A methionine in a helix of the target, an ester cyclase from Actinomycetota, is the most distinctive residue of this site, with a flexible, sulfur-containing side chain that can adapt to many neighbors. The binder was a helical minibinder of 73 residues. All structures here were modeled, so every effect on binding is a prediction, not a measurement.

Target sequence: MSVERNKDTFRRYVEEVWKEEKLDIVDEVFAAKYLSHQSDGSVLERGPEDVKKFVEEYRSAFSDIEDIVEDMIGEDDKVVTRWTLRATHTGDFRGIPATGNRVHVTGIGIFRFSDGGKVVESWDSLDQLGMMRQLGAIPEPEGAGA

Starting binder: SLEEAIKKVKEQLEKVQGLIDKFKKALAEKEKEGPGDVLNQDAIAFLKTLIRDLEIFKQQLEQQLQQLQQQQQ

Each variant was built on the best design so far, which I call the parent. Edits always refer to the binder. The starting design had no reliably modeled position on the target, so its contacts could not be assigned.

The first variant was F46N, which replaced an aromatic residue in the binder's second helix with a small, polar amide. Predicted binding was weaker, and the parent was kept. The variant had no dependable placement either, so contacts could not explain the result, though the loss of a large nonpolar surface was a plausible cause.

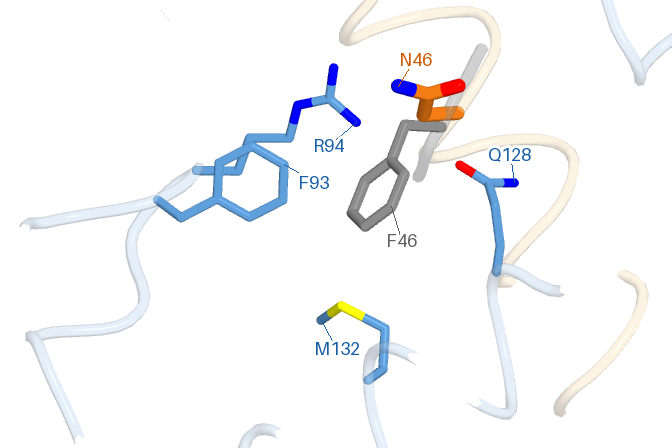
F46N near target F93, R94, Q128 and M132, with the old side chain in gray, the new one in orange and the target's residues in blue. Dashes in these pictures mark polar contacts in a single prediction; the text follows the consensus of the predictions, so the two can differ.

F23L, in the first helix, exchanged a ring with no assignable partners for a smaller aliphatic side chain. It ranked about level with the parent and was not adopted. The binder's placement remained uncertain, and nothing suggested a preference between these two hydrophobic residues.

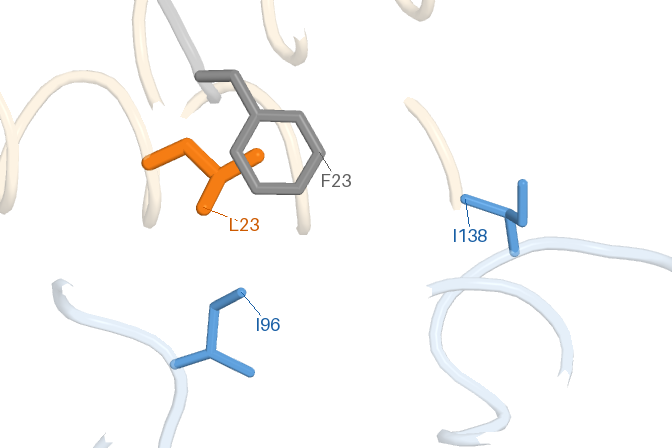
F23L with target I96 and I138.

Q12N shortened an amide side chain in the first helix by a methylene, again with no known contacts to start from. Predicted binding was essentially unchanged, so Q12 stayed. This conservative edit left the binding arrangement as unclear as before.

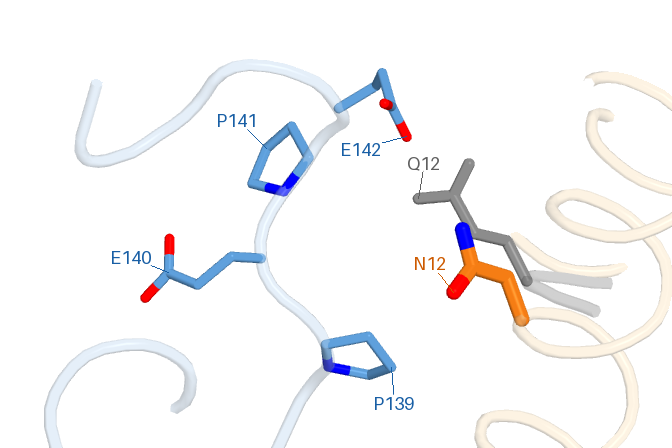
F46's helix partner aside, Q12N is shown with target P139, E140, P141 and E142.

F46L returned to the second helix, removing the ring but keeping the position hydrophobic. The partners of F46 were still undefined. This variant ranked worse and was dropped. It had no trustworthy pose, but together with F46N it suggested that hydrophobicity alone could not stand in for the size or shape of phenylalanine.

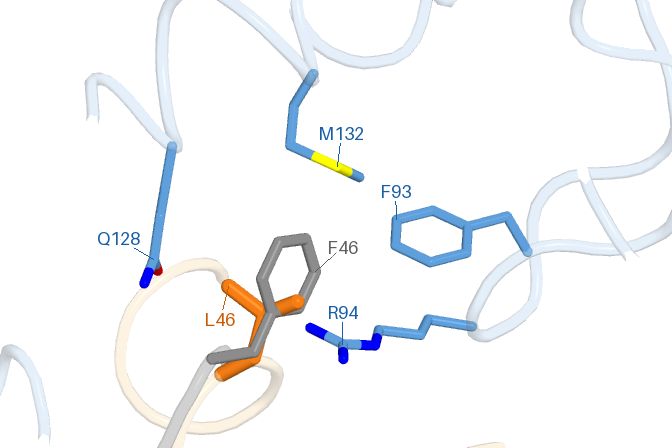
F46L with target F93, R94, Q128 and M132.

F23Y added a hydroxyl to the ring at binder position 23, whose contacts were likewise unknown. Predicted binding improved, and the variant became the parent. The binder now had a credible position on the target, with Y23 just grazing target I96 and A137. Since leucine had made no difference here, the hydroxyl's extra reach or polarity may have favored this arrangement. Such light contacts did not really explain the gain, however.

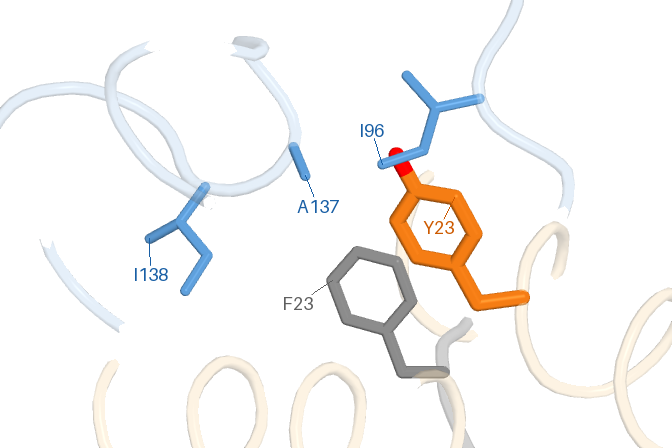
F23Y with target I96, A137 and I138.

In the new parent, binder L50 in the second helix rested against target M132, the methionine mentioned above, along with A137 and I138. L50F put a larger, flat side chain in that spot. The edit was expected to hurt binding and was discarded. The model no longer placed the binder reliably. My inference is that leucine already filled the space among these nonpolar residues, leaving too little room for a rigid ring.

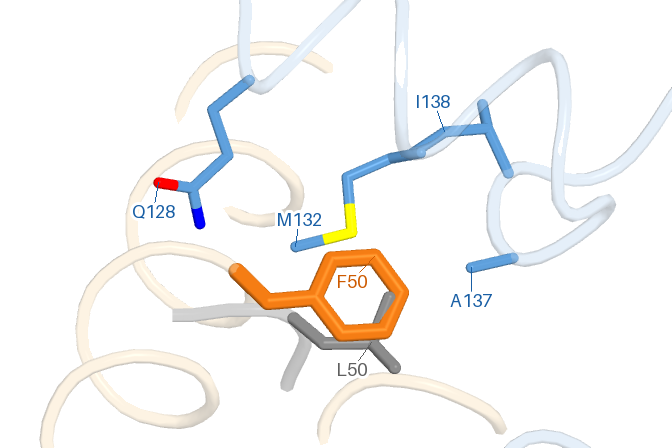
L50F with target Q128, M132, A137 and I138.

F46L was then tried on the Y23 parent, where binder F46 could be seen nestling against target F93, R94, I96 and M132. Predicted binding was reduced, and F46 was retained. With leucine, the defined pose disappeared. A phenyl ring can cover aromatic and aliphatic neighbors while also lying against an arginine side chain, and leucine was probably too small to span that surface.

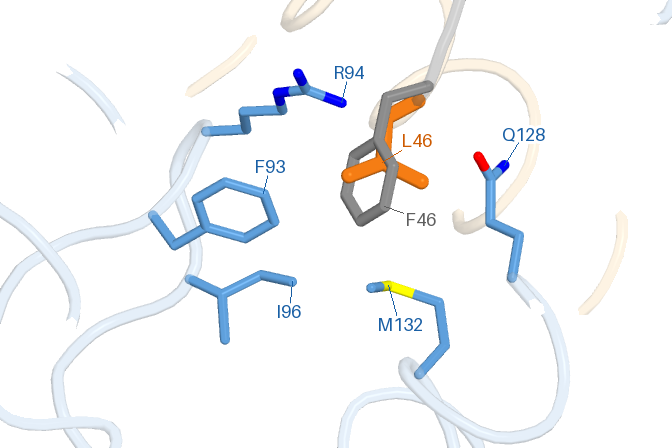
F46L with target F93, R94, I96, Q128 and M132.

The next variant combined L19I and F46Q. Binder L19, in the first helix, lay against target P139, while F46 occupied its patch of target F93, R94, I96 and M132. The pair ranked far worse, and neither edit was kept. No convincing placement survived. A polar glutamine on that largely nonpolar patch fit the pattern of the other losses at position 46. But the beta-branched isoleucine could also have disturbed the helix or the contact with the proline, and L19I was never tested alone, so the blame could not be divided.

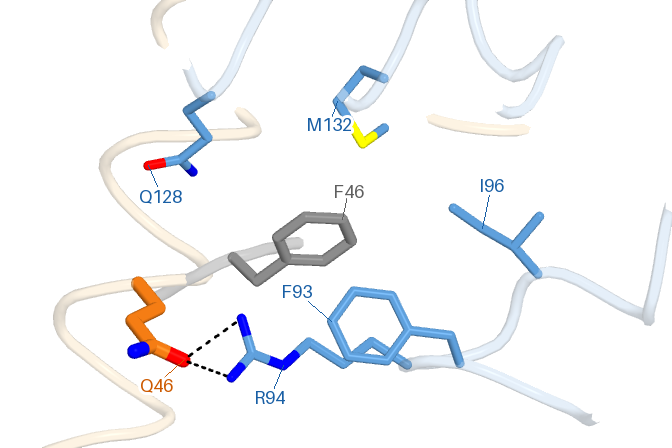
F46Q with target F93, R94, I96, Q128 and M132.

Binder D53, a turn along the second helix from L50, made only glancing contact with target L129, M132 and I138. D53Y replaced its short, charged side chain with a large aromatic one. Predicted binding was much stronger, and this became the parent. Y53 pressed against the same target residues that the aspartate had only skimmed. The likely benefit was twofold: the edit removed a carboxylate from a greasy surface that offered no compensating charge, and it supplied a ring broad enough to cover that surface.

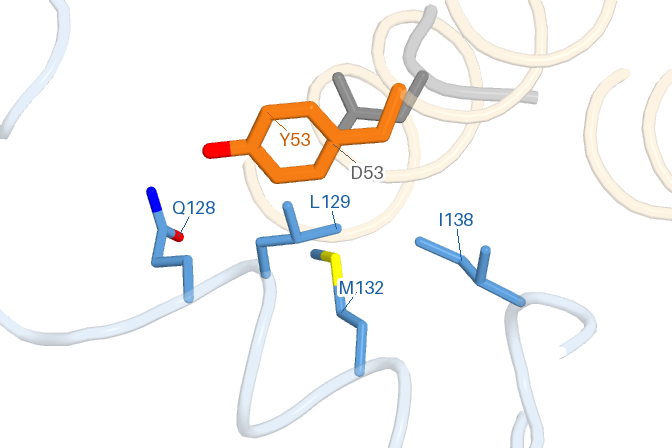
D53Y with target Q128, L129, M132 and I138.

Q64V lay farther along the second helix, where the glutamine brushed A146 at the very end of the target chain. The ranking hardly moved, and the parent stayed. V64 had no persistent contact with the target. A light touch on a probably flexible tail seemed to be worth little.

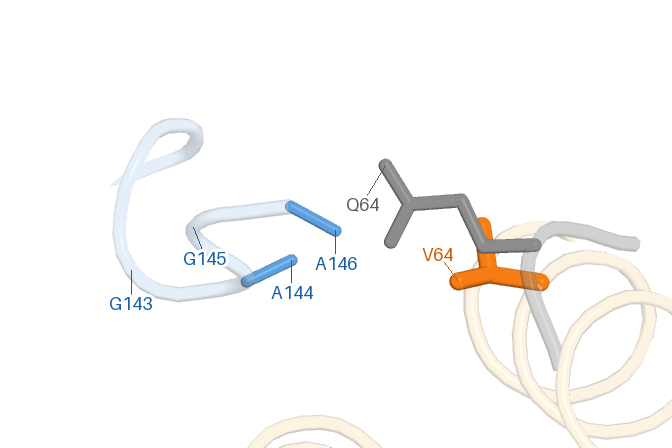
Q64V with target G143, A144, G145 and A146.

L54K placed a positive charge in the second helix, where the binder's leucine sat against target I138. This was predicted to impair binding severely, so L54 was kept. The lysine variant could not be positioned with any confidence. Burying a charged amine against an isoleucine would be costly, and the edit may also have disturbed the packing between the binder's own helices.

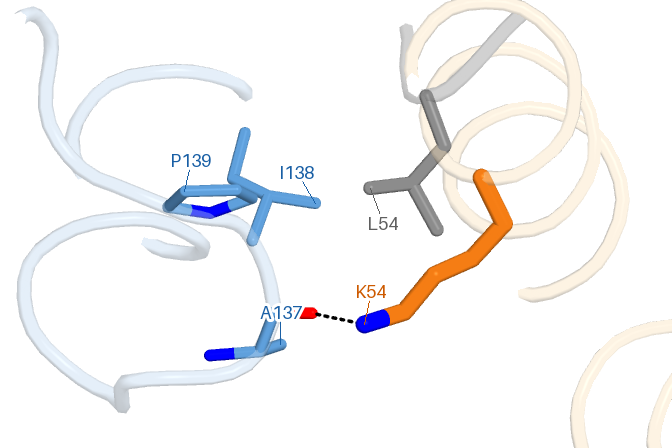
L54K with target A137, I138 and P139.

K8A trimmed a lysine in the first helix that made marginal contact with target E142. Predicted binding was about the same, and the edit was not carried forward. The alanine had no lasting target partner. Opposite charges can look attractive in a model, but this loose, probably water-exposed pairing apparently added little.

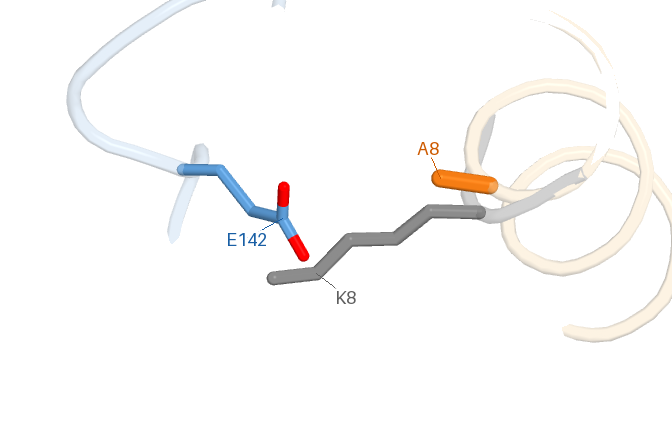
K8A with target E142.

Binder V16, also in the first helix, only just reached target P139. The edit here was V16F. It ranked better and gave a new parent, now carrying Y23, Y53 and F16. The phenylalanine packed against P139, a familiar pairing because proline rings sit well on aromatic faces. Other contacts shifted too: binder F57 left target P139 for L129 and I138, and binder Q12 gained a hydrogen bond to target E142. The benefit may therefore have come from both the new ring and the adjustment around it.

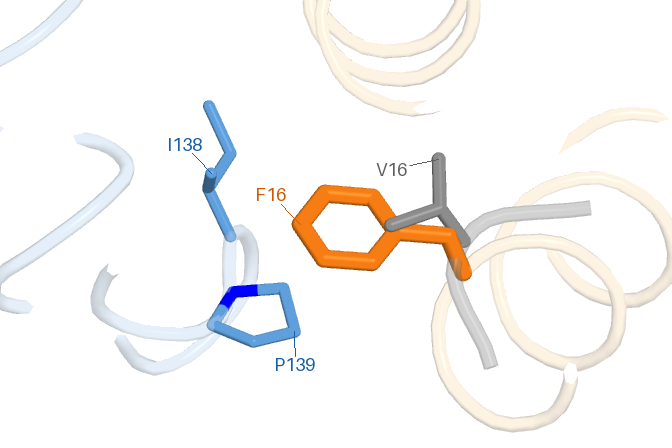
V16F with target I138 and P139.

K24E reversed the charge of a first-helix residue that had no regular contact with the target. Predicted binding showed no real change, and K24 remained. The glutamate found no partner either, as one would expect for a position outside the interface.

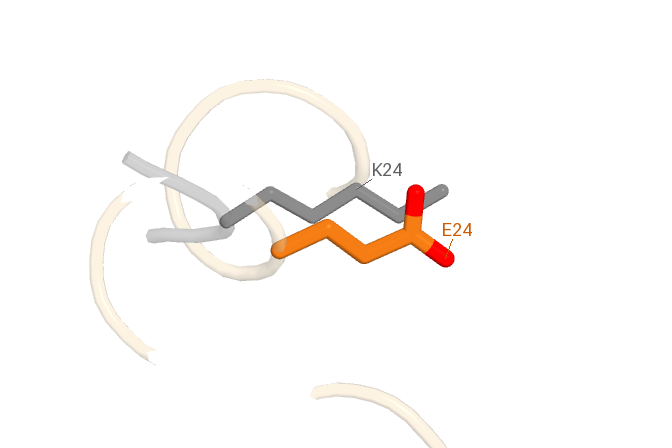
K24E, with no target residue close enough to be drawn.

Binder Q12 was by now hydrogen bonding to the backbone of target E140 and to E142, and also leaning against E142. Q12Y swapped its amide for a phenol. The variant ranked alongside the parent without displacing it. Y12 hydrogen bonded to the backbone of E140 and E142 and lay against E140 and P141, while binder Y23 lost its packing with target I96. This looked like an exchange of comparable interactions. Asparagine had also been neutral here, albeit in the poorly placed starting design, so the position appeared tolerant.

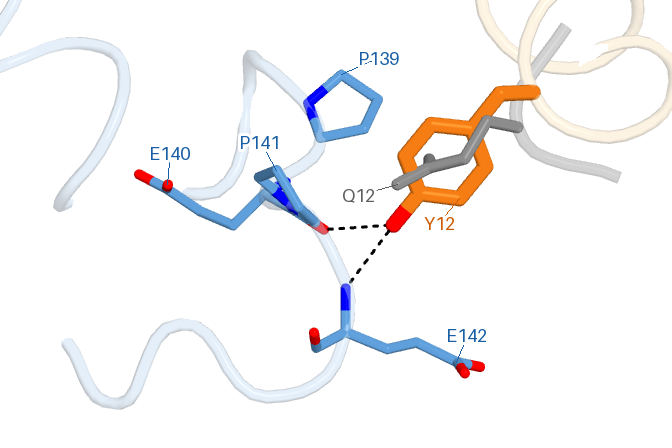
Q12Y with target P139, E140, P141 and E142.

Y53Q put a neutral, polar side chain where the binder's tyrosine covered target L129, M132 and I138. Predicted binding was much weaker, and Y53 stayed. Q53 made only faint contact with L129 and I138 and no longer reached M132, and the hydrogen bond from binder Q12 to target E142 was lost. This helped interpret D53Y. Glutamine also lacks the aspartate's charge, so removing the charge was probably not enough, and the ring's broad nonpolar surface seemed to be what mattered.

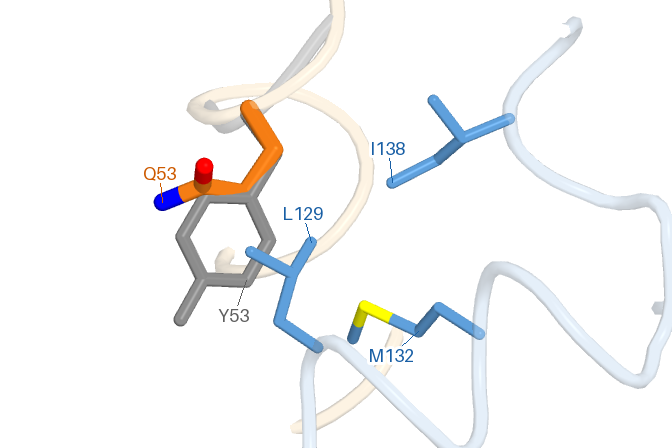
Y53Q with target L129, M132 and I138.

V38S and L39V were made together near the start of the second helix. Binder V38 had been lying against target R46, D50 and K53, and binder L39 against target K53 and E57. The pair was expected to help binding, and both edits were kept. S38 remained against target R46 and D50 and added a hydrogen bond to D50, though it no longer touched K53. V39 kept the leucine's partners. Elsewhere, the hydrogen bond between binder Q12 and target E142 disappeared, as did the packing of binder Y23 on target I96. A small hydroxyl plausibly suited this charged region better than valine did, but neither edit was tested alone, so the credit belonged to the pair.

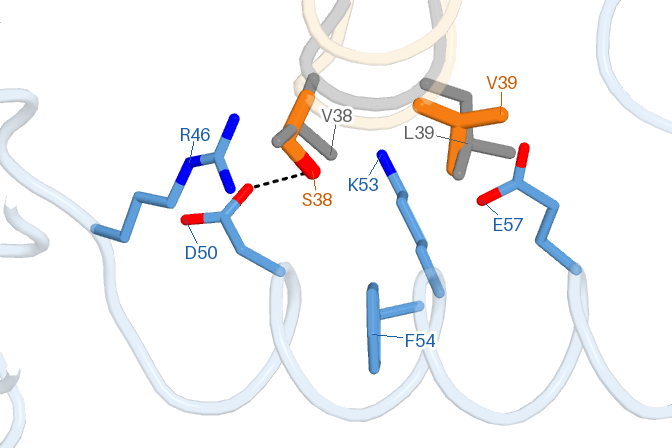
V38S and L39V with target R46, D50, K53, F54 and E57.

That variant was the best overall. It carried V16F, F23Y, V38S, L39V and D53Y, ranked far better than the start, and had a confidently predicted interface.

Final binder: SLEEAIKKVKEQLEKFQGLIDKYKKALAEKEKEGPGDSVNQDAIAFLKTLIRYLEIFKQQLEQQLQQLQQQQQ

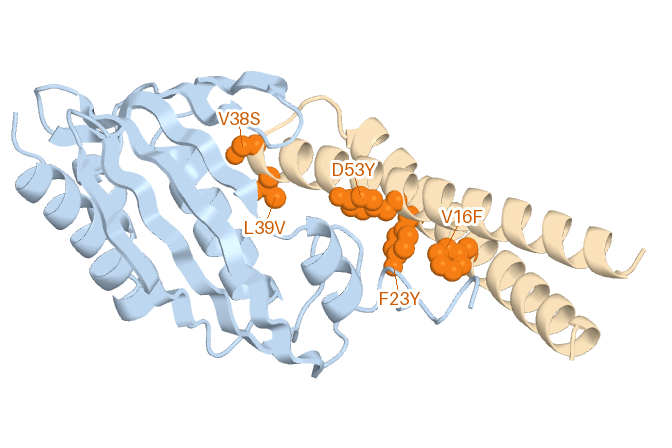
The whole final complex, with the target in pale blue, the binder in pale orange and the side chains that differ from the start as orange spheres.

The predictions favored a binder that covered the nonpolar surface around target M132 and I138 with well-fitted side chains from its second helix. Binder position 46 wanted phenylalanine against target F93, R94, I96 and M132, and position 53 wanted a large ring, here tyrosine, across target L129, M132 and I138. Leucine suited positions 50 and 54, with binder T49 and F57 completing the patch. From the first helix, an aromatic residue at 16 was favored against target P139, alongside binder K15 and L19. Tyrosine at 23 helped early on, although it had no steady contact in the final model.

At the charged edge, the models favored S38 and V39 together, with the serine hydrogen bonding to target D50. Binder D42 formed salt bridges with target R46 and R94 but also sat near the like-charged E57, and it was never varied. Edits at binder positions 8, 12, 24 and 64 made little predicted difference. The changes to avoid, by these predictions, were a smaller or polar residue at 46, a polar or charged one in place of the ring at 53, a bulky ring at 50 and a positive charge at 54.